The target was 3-oxoacyl-ACP synthase from Lewinellaceae, possibly a single domain of it.

Target sequence: MELTKTQKELKAAIVQQLLKMKQDSLDNIMQMQKMDNQEAKKEMEDGMNMFETGKVDQARNRVTARSGVADALAEDIRILNGIDTIEPTEEIQLGDVIHTDQGKFFVACASDAFEIDGETYQGISTDSPLFRALLGKHDGDTVSINGNEFTLKKSF

Starting minibinder sequence: SELEFAIGFFSPREVELARRNAERILALPPEERERELEERLREAYGPGGMDAQMRLAFLLVKSALSQ

Modelled complex:
């Protein structure tokens, strides 16, 4: 399948927007991790005894949970940086834009909605139920995900 | 529902991570839980937005508290 110049420019804009969103999110998570570490340190410094270690444990649990999110964000960024090396195929794949009656999606990693030139897009992962349901489908086909129906209109 | 619609966009690993985060928040004492939720809301409407993974966790918490 050949991409038009406009489609190539759209994909590049989407990738750059997603990279910005993911990097901003990673920066935010690192900021919150820093605050949680300071809270745990403060609780220990405030004369904490053995009977009050629960607050330190809760703060450390938040740090651990945010480390997992940070790792996922780093993986998302790695995926996004690799998209320009993907060769086109006839099948829906990583790096595709998908139009449905329920919205427009970009196959890379899950994201909040964003706009490119007034059109709203949302990232989805290749392991997502929506992407996996759309594998092997053609324009006009309908899939059902958690009680929500999506009709495939176009992909590139 | 908003939750069931959103889940369809995430991998099973991402959903599991969000569930662990939601369970952690739900296990917090009420005042700490309220503070955590307020921080998530501020992030959602602030510069940079909320990470989609943490937004899914927030939706899971809201769903559990509505039941």
């Amino acid at each position: 399948m050949e991409l038009t110049k406009t489609q190539k420019e759209l994909k590049a804009a989407i990738v750059q927007q997603l990279l910005k969103m993911k990097q901003d999110s990673l920066d935010n998570i690192m900021q919150m991790q820093k605050m949680d570490n300071q809270e745990a340190k403060k609780e220990m410094e405030d004369g904490m005894n053995m009977f009050e270690t629960g607050k330190v444990d809760q703060a450390r649990n938040r740090v651990t949970a945010r480390s997992g999110v940070a790792d996922a964000l780093a993986e998302d960024i790695r995926i996004l940086n690799g998209i320009d090396t993907i060769e086109p195929t006839e099948e829906i794949q990583l790096g595709d834009v998908i139009h449905t009656d329920q919205g427009k999606f970009f196959v890379a990693c899950a994201s909040d909605a964003f706009e490119i030139d007034g059109e709203t897009y949302q990232g989805i992962s290749t392991d997502s139920p929506l992407f996996r349901a759309l594998l092997g489908k053609h324009d006009g086909d309908t899939v059902s995900i958690n009680g929500n129906e999506f009709t495939l209109k176009k992909s590139f | 529902s908003e939750l069931e619609f959103a889940i369809g966009f995430f991998s099973p690993r991402e959903v599991e991570l969000a569930r662990r985060n939601a369970e952690r928040i739900l296990a917090l004492p009420p005042e700490e839980r309220e503070r955590e939720l307020e921080e998530r809301l501020r992030e959602a409407y602030g510069p940079g937005g909320m990470d989609a993974q943490m937004r899914l966790a927030f939706l899971l918490v809201k769903s559990a508290l509505s039941q």

All structures and binding outcomes described here were computed predictions, not measurements.

The first design made the edit Pro47→Leu in the binder's third helix and was expected to leave binding about the same. Proline had only grazed target Asn28, and leucine grazed target Asp24 instead, while binder Ser11 lost its backbone hydrogen bond to target Ser125. The larger side chain found little to rest against, and the starting sequence remained the current lead.

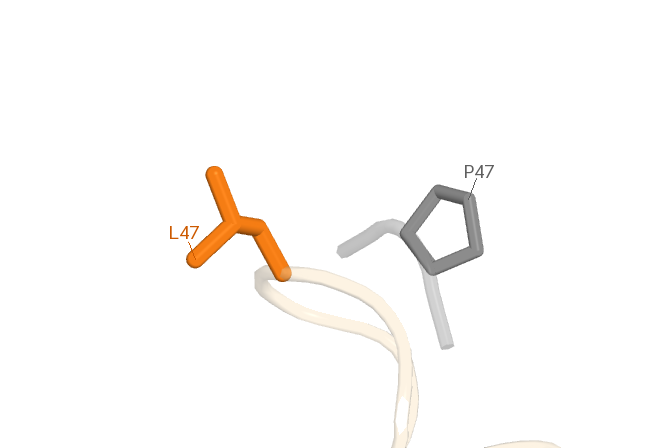
Pro47→Leu, with the old binder laid onto the new pose, the old side chain gray and the new one orange; target residues, blue in close-ups, are too distant to appear here. Dashes in these pictures mark polar contacts in a single prediction; the discussion ignores those that don't recur across predictions.

Ser11→Arg and Glu39→Arg together were expected to hurt. Binder Ser11, in a loop, had hydrogen-bonded through its backbone to target Ser125 and rested against Asp127, while binder Glu39 had only brushed target Arg66. The edited binder could not be placed reliably, so the contacts did not show which arginine was responsible.

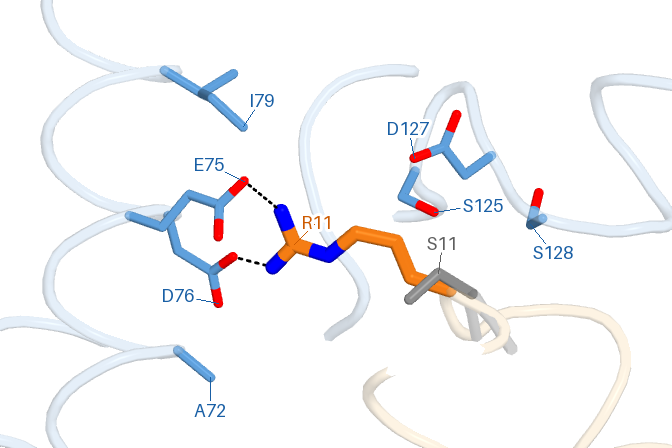
Ser11→Arg, with target residues including Asp76, Ser125, Asp127 and Ser128.

The next design combined Gly8→Leu, Arg24→Lys, Asp51→Ala and Gln53→Ala, with no clear change expected. Leu8 kept the backbone hydrogen bond to target Leu130 and added packing against Ile145, Asn148 and Phe150. Lys24 kept target Ala65 but lost Asn61, Ala51 stayed against target Leu73, and Ala53 let go of target Val69. Backbone hydrogen bonds formed to target Ser25, and the one to Asn146 disappeared. Gains and losses may have cancelled, and the design was not kept.

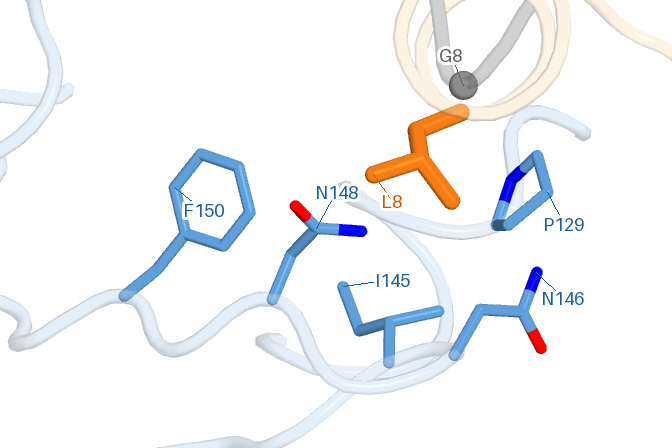
Gly8→Leu, with target Pro129, Ile145, Asn146, Asn148 and Phe150.

Pro47→Gln was expected to make little difference. Glutamine skimmed target Asn28 just as proline had, which suggested that position 47 lay at the edge of the interface in this pose. The current lead was unchanged.

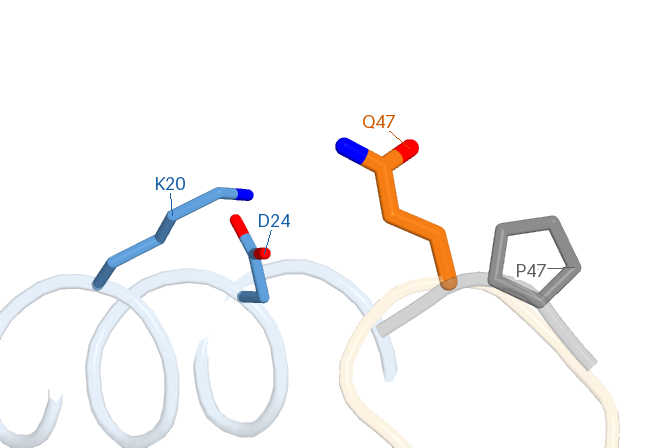
Pro47→Gln, with target Lys20 and Asp24.

A design carrying Phe5→Arg, Phe10→Leu, Leu17→Glu and Glu32→Met was expected to hurt. In the current lead, Phe5 lay against target Asn148 and Phe150, Phe10 against target Ala110, and Leu17 against target Gly68 and Val69, while Glu32 hardly reached target Gln58. No dependable pose emerged after the edits. Placing a carboxylate on the nonpolar patch under Leu17 was one plausible cost, but it was not tested alone.

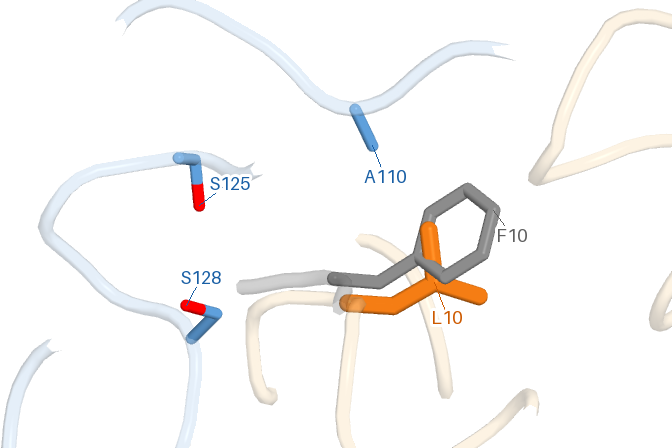
Phe10→Leu, with target Ala110, Ser125 and Ser128.

On its own, Gly8→Leu was expected to help greatly. Glycine, in the first helix, had offered only a backbone hydrogen bond to target Leu130. Leucine preserved it and laid a side chain against target Ile145, Asn148 and Phe150, probably burying a largely hydrophobic surface that glycine left open. Binder Arg55 also gained packing against target Asp112, although binder Glu4 and Ser11 lost their backbone hydrogen bonds. The three edits that had earlier accompanied Leu8 had apparently offset its benefit between them. This design became the current lead.

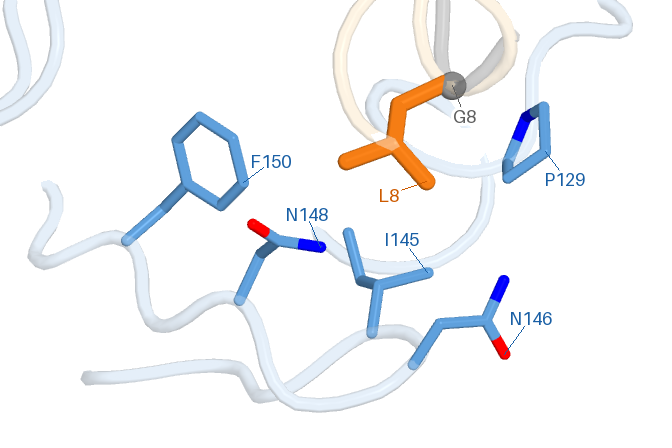
Gly8→Leu as a single edit, with target Pro129, Ile145, Asn146, Asn148 and Phe150.

Leu8→Arg, Leu17→Arg, Arg24→Asn and Arg55→Ala were together expected to hurt badly. They put charges where the leucines had covered target Ile145, Phe150 and Val69, shortened the side chain lying along target Asn61, Arg62 and Ala65, and removed the salt-bridge partner of target Asp112. Any of these could have mattered, and the new pose was too uncertain to tell them apart.

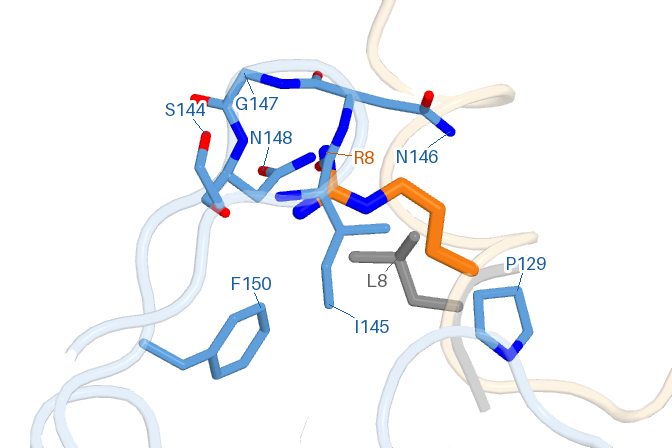
Leu8→Arg, with the variant laid onto the earlier design's pose and target residues including Ile145, Asn148 and Phe150.

The combination of Phe10→Trp, Ser11→Thr, Leu17→Gln and Glu36→Ala was also expected to hurt severely. The first three positions had rested on target Ala110, Asp127 and the Gly68–Val69 patch respectively, while Glu36 had only brushed target Arg62. Extra bulk in the loop or a polar group at position 17 might have been at fault, but no trustworthy pose was available to check.

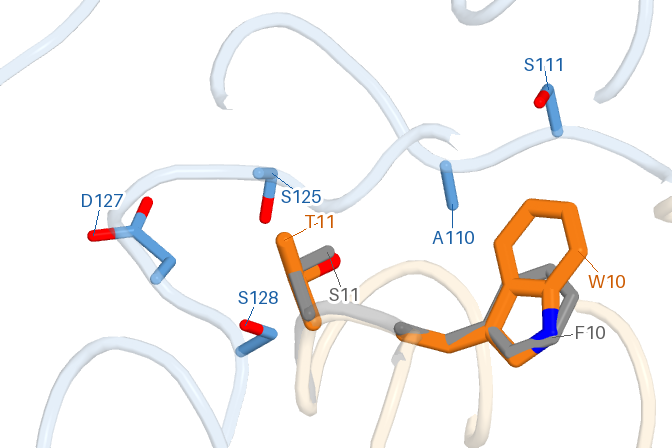
Phe10→Trp and Ser11→Thr, with target Ala110, Ser111, Ser125, Asp127 and Ser128.

With Glu14→Arg, Asn21→Glu, Ala52→Val and Arg55→Ser, binding was expected to stay about level. Arg14 replaced a like-charge approach to target Asp76 with salt bridges to Glu75 and Asp76 and a hydrogen bond to the Ala72 backbone. Val52 spread from target Ser111 onto Ala110 and Asp112, and position 21 remained marginal. However, Ser55 gave up the salt bridge to target Asp112, and binder Arg24 slipped off target Ala65. These losses may have balanced the gains, and the current lead stood.

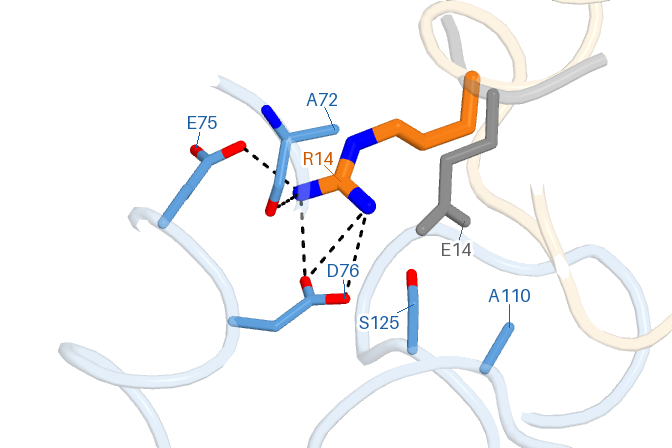
Glu14→Arg, with target residues including Ala72, Glu75 and Asp76.

Phe5→Arg, Arg24→Lys, Glu39→Arg and Met54→Gln were expected to help as a group. Arg5 traded packing against target Phe150 for a hydrogen bond to the backbone of target Gln102, and Lys24 touched the target more lightly than arginine had. Two previously idle positions joined the interface: binder Arg39 formed a salt bridge with target Glu39 and lay against Arg62 despite their like charges, and binder Gln54 settled on target Ile29 and Val69. The wider footprint may have explained the gain, though no single edit could be credited. All four were carried into the current lead.

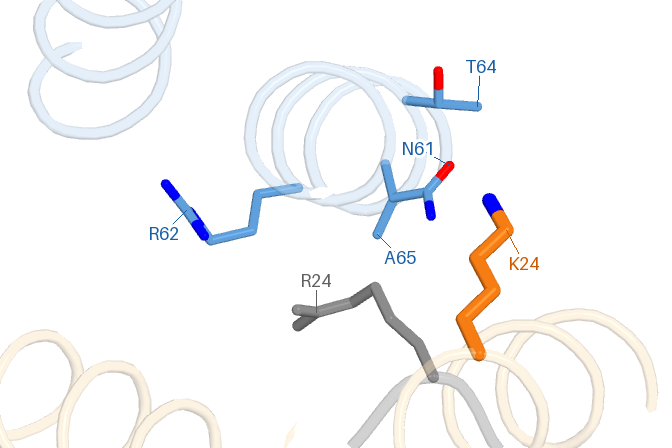
Arg24→Lys, with target Asn61, Arg62, Thr64 and Ala65.

Asn21→Met, in the second helix, was expected to hurt. Asparagine had sat against target Ala65, whereas methionine reached to Val69 instead. The short polar amide seemed to fit this spot better than a long nonpolar chain, and it was retained.

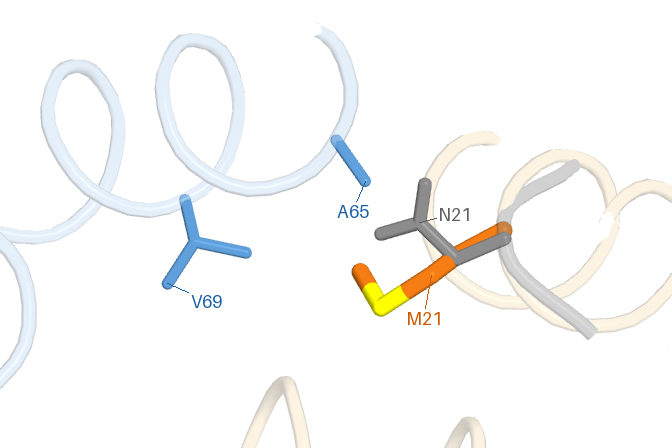
Asn21→Met, with target Ala65 and Val69.

Pairing Phe10→Gly with Ala52→His was expected to hurt a great deal. The ring of Phe10 had covered target Ala110, while glycine only skimmed that residue and its surroundings. His52 added target Ala110 to its contact with Ser111, but binder Asp51 and Gln53 lost their packing against target Ser25 and Val69. New contacts from binder Ser11 and Pro47 did not compensate. Removing the ring and loosening the loop was a likely cost, although the histidine could have contributed.

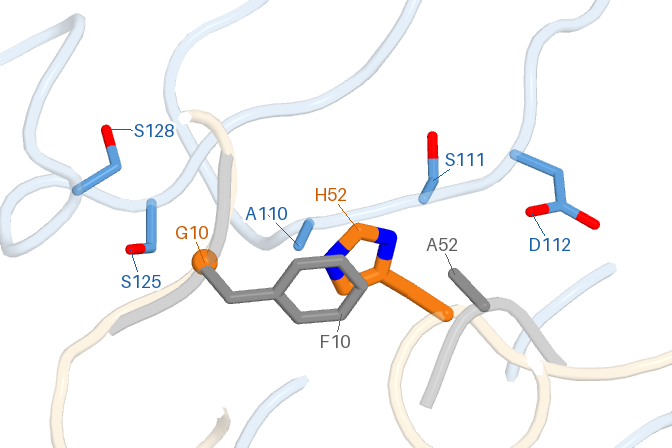
Phe10→Gly and Ala52→His, with target Ala110, Ser111, Asp112, Ser125 and Ser128.

Another design brought in Arg5→Phe, Leu8→Ile, Leu41→Met and Phe58→Tyr, and it was expected to hurt. Phe5 met target Asn148 but gave up the hydrogen bond to Gln102. Ile8 kept target Leu130, Ile145 and Phe150 while exchanging Asn148 for Asn146. Next to it, binder Phe9 gained target Phe150 but lost its backbone hydrogen bond to Ser125. Positions 41 and 58 made no lasting target contact before or after, so a less favorable seating of the first helix was one possible explanation.

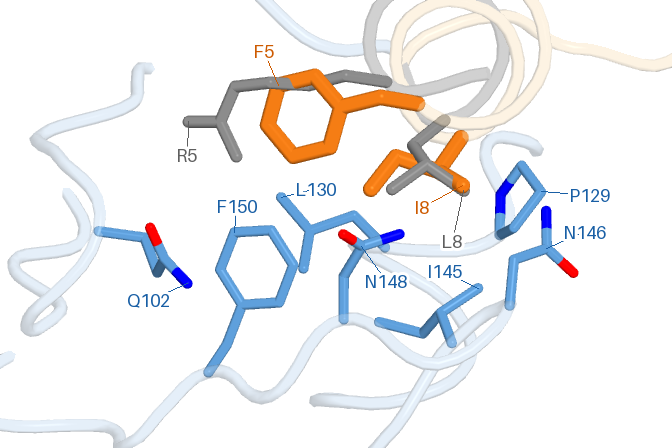
Leu8→Ile and Arg5→Phe, with target residues including Gln102, Leu130, Ile145, Asn148 and Phe150.

Taken together, Phe9→Val, Phe10→Ile, Leu28→Ser and Arg40→Asp were expected to hurt heavily. Phe9 had spanned target Phe105, Gln122, Ile124 and Leu130, and valine kept only Ile124 and the backbone bond to Ser125. Ile10 scarcely reached target Ala110, Ser28 lost target Gln58, and Asp40 lost the arginine's faint contacts. The small branched side chains probably could not fill the space left by the two rings, though their share of the loss was not isolated.

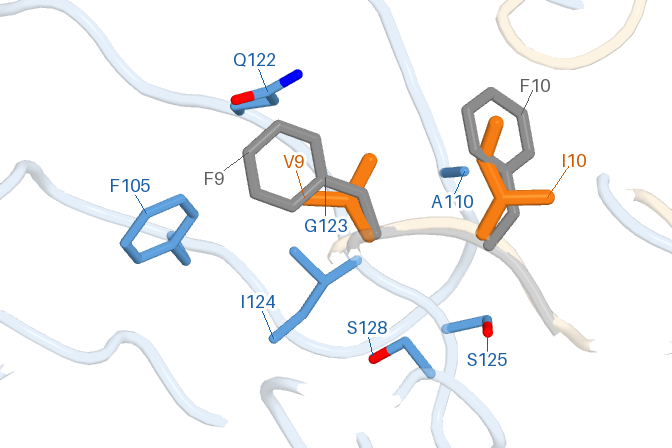
Phe9→Val and Phe10→Ile, with target residues including Phe105, Ala110, Gln122 and Ile124.

Arg40→Gln with Pro47→Leu, both in the third helix, was expected to help. Arg40 had hovered by target Arg62 and Ala65, whereas neutral glutamine packed against Arg62, perhaps because it faced no charge repulsion. Leu47 made a backbone hydrogen bond to target Asn28 and lay against Asn28 and Met32. Binder Asn21 also gained a hydrogen bond to the backbone of target Ala65. Since Pro47→Leu alone had been neutral in the starting sequence, any benefit from it seemed to depend on Gln40 or the other accumulated edits. This design became the current lead.

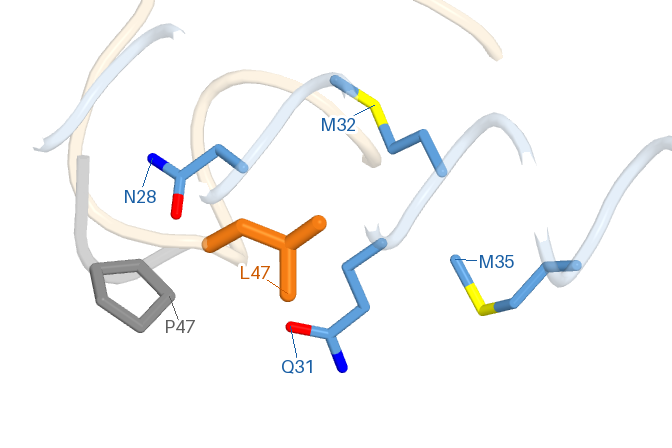
Pro47→Leu, with target Asn28, Gln31, Met32 and Met35.

The set of Phe9→Leu, Glu36→Asp, Arg39→Gln and Ala44→Arg was expected to hurt. Leu9 held target Gln122 and Ile124 but lost Phe105 and Leu130. Shortening binder Glu36 removed its salt bridge to target Arg62, and neutralizing binder Arg39 removed those to target Asp36 and Glu39. Binder Arg44 brought a positive charge against target Arg62. Reduced packing and poorer charge pairing were both plausible causes, and the edits were dropped.

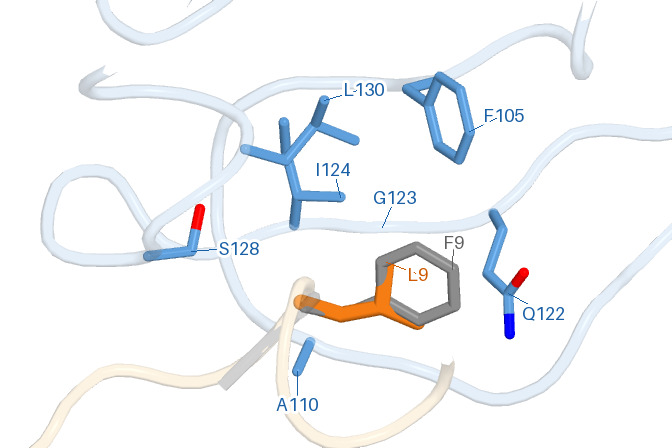
Phe9→Leu, with target residues including Phe105, Gln122, Ile124 and Leu130.

The best design overall carried Phe5→Arg, Gly8→Leu, Arg24→Lys, Glu39→Arg, Arg40→Gln, Pro47→Leu and Met54→Gln. It was predicted to bind far better than the starting sequence, with a confidently modelled interface.

Final sequence: SELERAILFFSPREVELARRNAEKILALPPEERERELERQLREAYGLGGMDAQQRLAFLLVKSALSQ

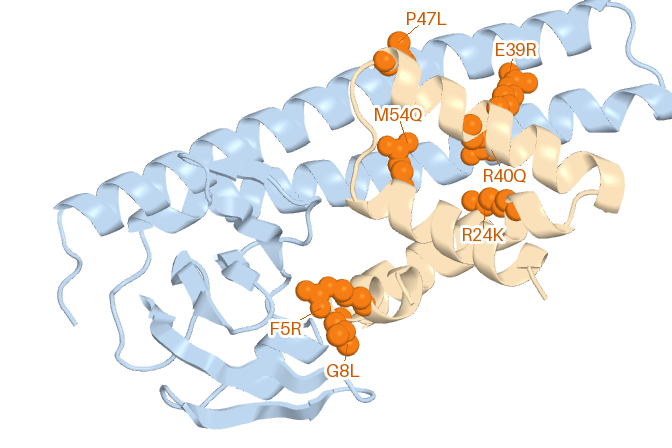
The whole final complex, with the target pale blue, the binder pale orange and the side chains that differ from the start shown as orange spheres.

The predictions favored a hydrophobic anchor at binder positions 8 to 10, secured by backbone hydrogen bonds to target Leu130 and Ser125. Leucine at position 8, against target Ile145, Asn148 and Phe150, had the clearest support because it was tested alone. Phe9 covered target Phe105, Ile124 and Leu130, Phe10 covered target Ala110, and farther along Leu17 rested on target Gly68. Every design that replaced one of those three fared worse, although always alongside other edits.

Along the target's helices, the predictions favored a mix of polar and nonpolar side chains: Asn21 at target Ala65, Glu36 and neutral Gln40 at target Arg62, Arg39 at target Asp36 and Glu39, Leu47 at target Asn28 and Met32, and Gln54 at target Ile29 and Val69. Elsewhere, binder Arg5 and Arg55 reached target Gln102 and Asp112. Most of these preferences rested on combined edits. The predictions argued against methionine at position 21 and, more tentatively, against shrinking the anchor's rings, putting charged or polar groups at positions 8 and 17, or giving up the third helix's salt bridges.